# Shaping a nanobody against a DUF302 protein

Our target was a DUF302 domain-containing protein from Rhodocyclales, possibly a single domain of a longer chain.

Target sequence: MAGTGTRAADDIVVRELHPLAYADARAALLDAFVDEGLAPPAVSPFGDMLVRTAPDLGHRADFYGEAEIFSFCSAQVSGRMIAEDVRNIALCPMTVALYTLPSQPRTVFLATRPPALKSPAGEFARALLRRITGRTADNAGLTQ

The site we will be looking at was largely helical, taking in the target's Gln76, Arg80, Pro120, Glu123, Phe124, Ala127, Arg130 and Arg131, with Lys118 and Ser119 in an adjoining loop. Our binder was a nanobody.

Starting sequence: EVQLVESGGGLVQAGGSLRLSCVASGITLDSDNVAWYRQPPGNERDWVATIVEGEPVYADSVKGRFTVSRDNAKNTLYLQMNSLEPEDTATYYCWDWKQKIWGQGTLVTVSS

Structure prediction before any mutation:
Amino acid sequence: MAGTGTRAADDIVVRELHPLAYADARAALLDAFVDEGLAPPAVSPFGDMLVRTAPDLGHRADFYGEAEIFSFCSAQVSGRMIAEDVRNIALCPMTVALYTLPSQPRTVFLATRPPALKSPAGEFARALLRRITGRTADNAGLTQ
Amino acid sequence: EVQLVESGGGLVQAGGSLRLSCVASGITLDSDNVAWYRQPPGNERDWVATIVEGEPVYADSVKGRFTVSRDNAKNTLYLQMNSLEPEDTATYYCWDWKQKIWGQGTLVTVSS
Repeated sequence: MAGTGTRAADDIVVRELHPLAYADARAALLDAFVDEGLAPPAVSPFGDMLVRTAPDLGHRADFYGEAEIFSFCSAQVSGRMIAEDVRNIALCPMTVALYTLPSQPRTVFLATRPPALKSPAGEFARALLRRITGRTADNAGLTQ
Repeated sequence: EVQLVESGGGLVQAGGSLRLSCVASGITLDSDNVAWYRQPPGNERDWVATIVEGEPVYADSVKGRFTVSRDNAKNTLYLQMNSLEPEDTATYYCWDWKQKIWGQGTLVTVSS
């Protein structure tokens, strides 16, 4: 999807889990963080925020069925990134977005934006995100 | 005490091949921590190749021509360089990010 005028959409990697209930995907994702030895992520209840703010801001509230953003750090990956360039602190923490669409309530989407660093640390960061999303699918019983 | 020693550099004609070695001593080599870099004359060091969780990964400029691999029994990381171009002329280093050490480098000169 290297379209005219947008690189952010080109950077986003989405994995679809189907058929699956949101709560089961959420549990599978949390298990994936445990499997990787990571501290529990910080959770931003993004869908709830949209519902809460829609009346005052005049936007739709129904973009998602459910939506949460999971923010986390890996000491190993962050350490590699900072050792290469202290400005890479701006790439921490990394996130996984988990959401459903109202039209597809049995499909759960995992969205990440892997760092675009062309470096060893960048490759380790991308590998970690692939493992987290892959383990989530495994934990949900949707691979093989 | 902990050292990385590169070898295998030399003068080679364009289109030729060389195999570089990075031997670790004083520590067991962990390929996740060690990467190949190169420094062209008058320029900064650039990343070349790394193994990430058993998978080789490469800078765009060398992909398809260079192959990184390891030999755990010899505590060595290798860089096989094929289809060499004059732009590959550089001192090649290995770097261990965890120990924060560089090797001494091995010079590769590619003549046209």

Residues are numbered sequentially along each chain, without an antibody numbering scheme. Every structure and binding effect here was computed, not measured. A script chose the mutations, and each variant was built on, and compared with, the best design so far.

## A35L

We began with a nanobody that could not be placed reliably on the target, so its residues had no contacts to report. A35L enlarged a small hydrophobic side chain in CDR1. Predicted affinity stayed about the same. The binding mode remained uncertain, and we kept the starting design.

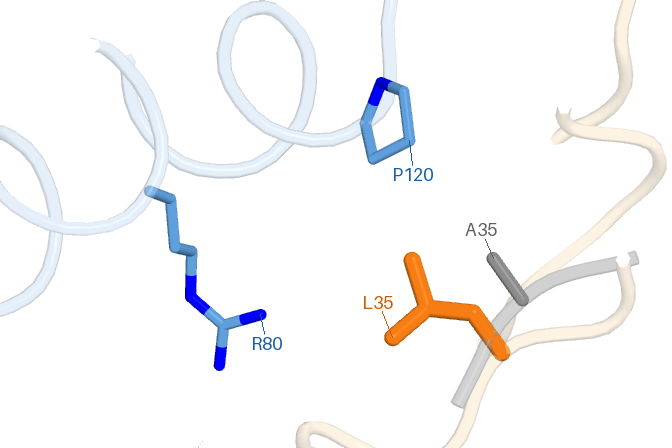
A35L near target Arg80 and Pro120, with the old side chain gray, the new one orange and target residues blue, as in all the close-ups. Throughout, dashed lines are the polar contacts of just the one model drawn; the text goes by what most predictions agree on, which may be fewer bonds.

## A35Q + E53D + W97E

This variant made Ala35 polar, shortened Glu53 in CDR2 and replaced the aromatic Trp97 in CDR3 with an acid. The calculation disfavored the combination. With no dependable pose, we could not assign the loss to any one mutation.

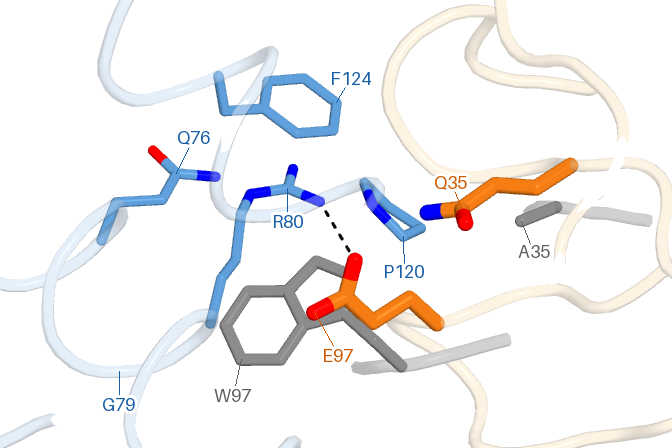
W97E and A35Q beside target Gln76, Arg80, Pro120 and Phe124.

## V52I

Next came one extra carbon on Val52 in CDR2. That was predicted to weaken binding. The nanobody still had no settled position, so contacts offered no explanation.

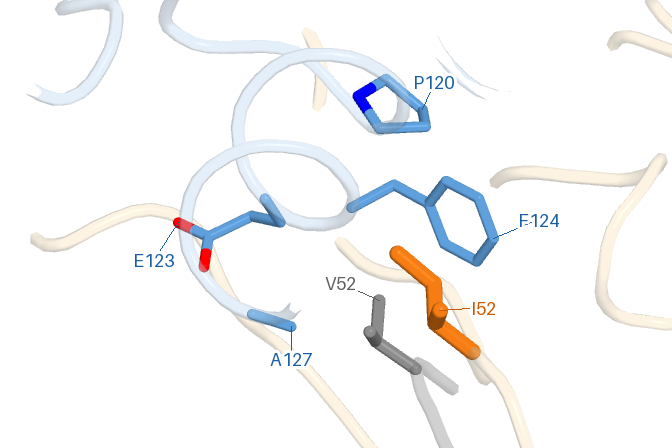
V52I with target Pro120, Glu123, Phe124 and Ala127.

## D32E + E53G + V57T

Here CDR1's Asp32 grew longer, while in CDR2 Glu53 lost its side chain and Val57 became polar. Predicted affinity fell. Again the placement was unreliable, and the three effects could not be separated.

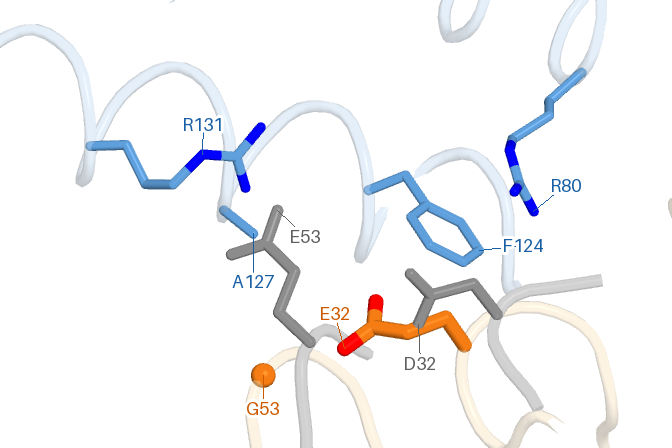
D32E and E53G with target Arg80, Phe124, Ala127 and Arg131.

## A35D

What about a negative charge at Ala35? The modelled interaction got weaker, with the pose still unresolved. Leucine had been tolerated, whereas both variants with a polar residue here lost ground, hinting that this position preferred a nonpolar side chain.

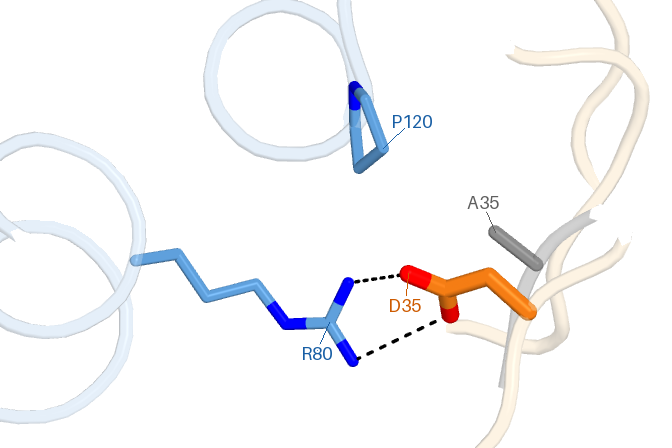
A35D near target Arg80 and Pro120.

## T50S

T50S trimmed a methyl group from Thr50 in CDR2 and kept its hydroxyl. This was expected to reduce affinity. No trustworthy interface emerged to tell us why, and the starting design stayed in place.

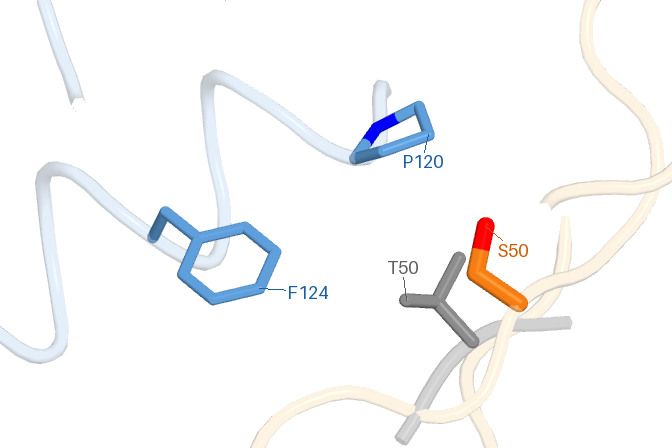
T50S with target Pro120 and Phe124.

## N33G

We then came to Asn33 in CDR1, whose side chain was removed altogether. Predicted affinity rose, and this became the best design so far. For the first time, the nanobody took up a credible pose. Yet Gly33 made no consistent contact with the target, so the contacts did not explain the gain; the effect may have been indirect.

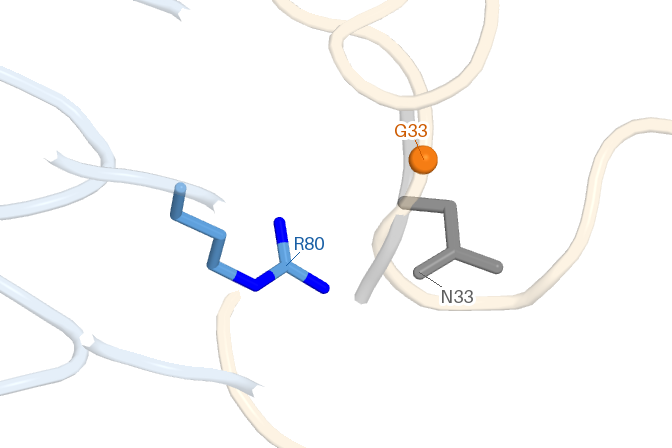
N33G beside target Arg80.

## E53D

Now we had an interface to read. The nanobody's Glu53 formed a salt bridge with target Arg131, and E53D kept the charge while shortening its reach. The modelled interaction got much weaker, and the pose became uncertain again. Perhaps, in this particular design, the shorter acid could not comfortably reach the arginine. We kept glutamate.

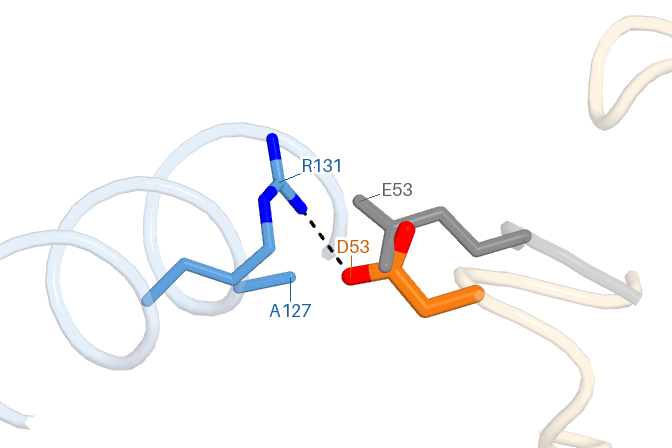
E53D with target Ala127 and Arg131.

## D32I + V57N + W97D

These mutations touched all three CDRs. Asp32 had a backbone hydrogen bond to target Arg80 and rested against Phe124, Val57 lay against Glu123, and Trp97 covered Gly79 and Arg80. The calculation strongly disfavored the variant, which no longer docked convincingly. Losing tryptophan's broad surface was a plausible cause, though the other mutations could also have been responsible.

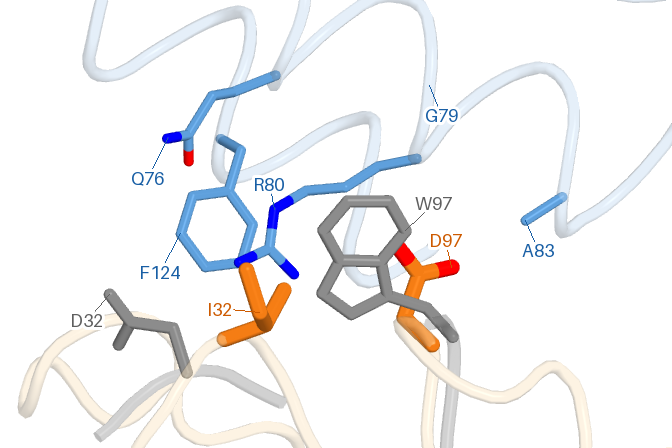
W97D and D32I, laid onto the earlier design's pose, with target Gly79, Arg80 and Phe124 among the residues shown.

## V57R

Val57, remember, sat against the target's Glu123. Replacing it with arginine was predicted to strengthen binding, and we carried the mutation forward. Arg57 preserved that packing and added a salt bridge to Glu123. It also came close to the target's positively charged Arg130, but the attraction apparently outweighed that repulsion.

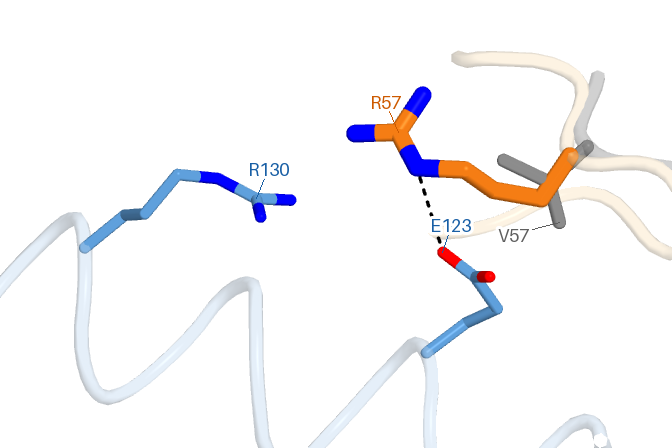
V57R with target Glu123 and Arg130.

## K98D

Lys98 in CDR3 had no regular partner on the target, and K98D reversed its charge. Predicted affinity fell sharply, and the defined pose was lost. Since no lasting target contact had been there to break, the contacts left this result unexplained. Lysine stayed.

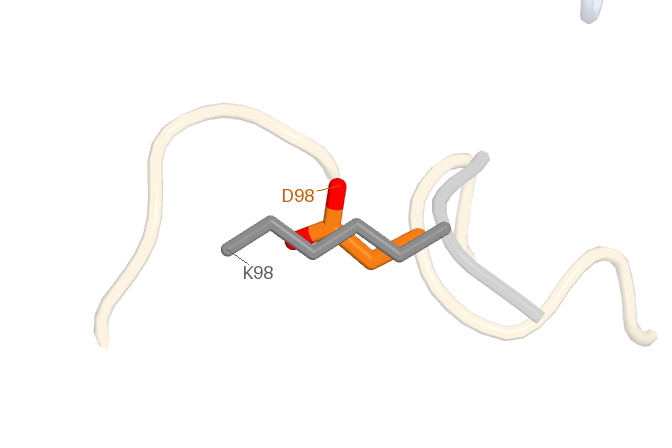
K98D laid onto the earlier design's pose, with no target residue close enough to be drawn.

## D32E + G33D + E53D

Going into this variant, Asp32 had its backbone hydrogen bond to target Arg80 and its packing against Phe124. Gly33 only grazed Arg80, while Glu53 lay along Arg131 and paired with its charge. Together, the mutations were expected to enhance affinity, giving us a new best design so far.

Glu32 kept the earlier contacts, Asp33 gained a salt bridge to Arg80, and Asp53 still paired with Arg131, though without the packing. The new bridge was the likeliest benefit, but it was not tested separately. Notice that E53D had been costly alone. An anchor at Arg80 may have made the shorter acid workable.

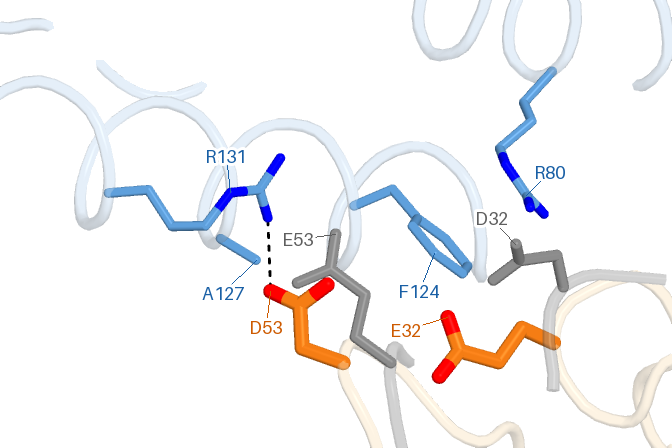
D32E and E53D with target Arg80, Phe124, Ala127 and Arg131.

## T50V + K98D

Thr50, which rested on target Pro120, became the similarly shaped but nonpolar valine. Lys98, still without a steady partner, became aspartate. The calculation favored the pair, and we kept both.

Val50 just brushed target Phe124, while Asp98 formed a salt bridge with Arg80. Elsewhere, the nanobody's Asp33 settled against Arg80 and Phe124, and its framework Asp60 paired with target Lys118. Glu32 lost its hold on Arg80 and Phe124, and the nanobody's Tyr37 left Pro120.

So why was K98D acceptable now? The interface seemed to have shifted, putting Arg80 within reach. Either Val50 or the previous mutations might have allowed that, so neither member of this pair could take sole credit.

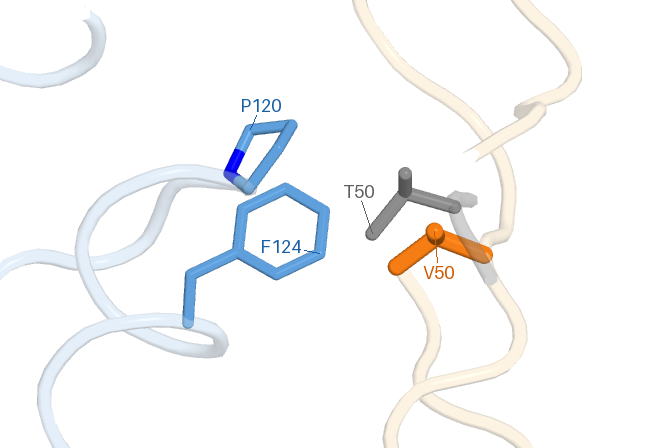
T50V with target Pro120 and Phe124.

## D53E + R57F + W97Y

At this point Asp53 packed and paired with target Arg131, Arg57 did the same with Glu123 while sitting near Arg130, and Trp97 lay against Arg80, Pro120 and Phe124. Lengthening the acid and installing phenylalanine and tyrosine left predicted affinity essentially unchanged, so the best design so far stood.

Glu53 and Tyr97 reproduced their predecessors' contacts, and Val50 gained packing on target Pro120. Phe57 still touched Glu123, but shed both the salt bridge and the repulsion from Arg130. Gains and losses may have cancelled.

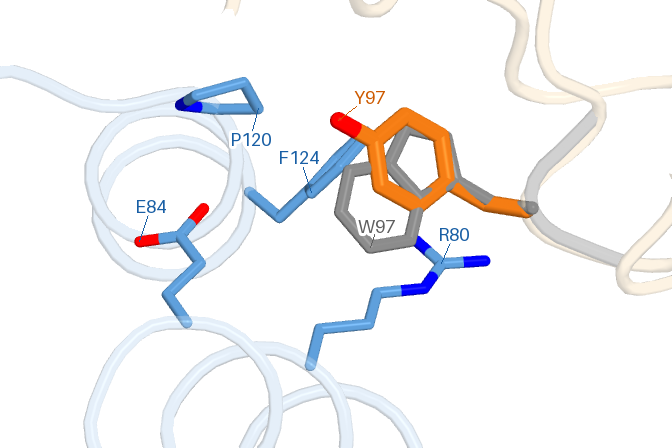
W97Y with target Arg80, Glu84, Pro120 and Phe124.

## D33P

Asp33 lay against target Arg80 and Phe124 and formed a salt bridge with the arginine. Proline in its place was predicted to weaken binding, so we retained aspartate. Pro33 kept the packing but lost the bridge, and new contacts from Val50 to target Phe124 and Trp97 to target Glu84 did not compensate. That suggested the charge mattered, although proline's backbone constraints could also have contributed.

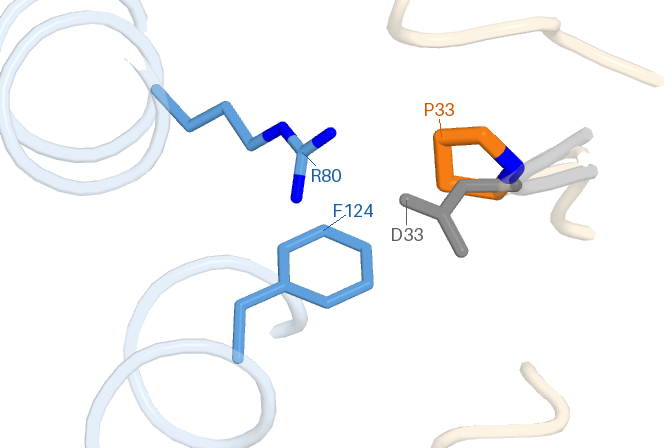
D33P with target Arg80 and Phe124.

## The final design

The best design overall carried D32E + N33D + T50V + E53D + V57R + K98D.

Final sequence: EVQLVESGGGLVQAGGSLRLSCVASGITLDSEDVAWYRQPPGNERDWVAVIVDGEPRYADSVKGRFTVSRDNAKNTLYLQMNSLEPEDTATYYCWDWDQKIWGQGTLVTVSS

Its predicted affinity was far above that of the start, although confidence in the modelled interface was only moderate.

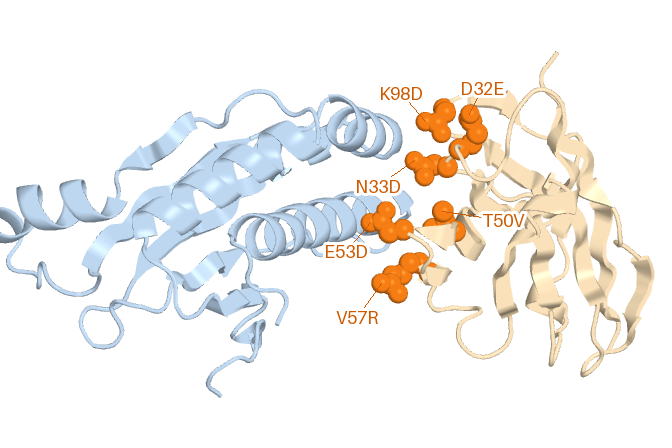
The whole final complex, with the target pale blue, the nanobody pale orange and side chains that differ from the start as orange spheres.

## What this target wanted

The predictions favored nonpolar packing surrounded by complementary charges. The nanobody's framework Trp47 lay against target Ser119 and Pro120, Val52 against Phe124, and Trp97 against Arg80, Pro120 and Phe124. Tyrosine made the same contacts at 97, while both variants with an acid there were disfavored, albeit alongside other mutations.

Around that patch, the modelled interface used acids at binder positions 33 and 98 for target Arg80, at 53 for Arg131 and at 60 for Lys118. Facing Glu123, arginine at 57 was favored over valine despite nearby Arg130.

The calculations argued against proline at 33 and, in the starting design, against aspartate at 35, serine at 50 and isoleucine at 52. Above all, they made context matter: aspartate at 53 or 98 was strongly disfavored when introduced alone, and each joined a favored design only with other mutations, once Asp33 was there to pair with the target's Arg80.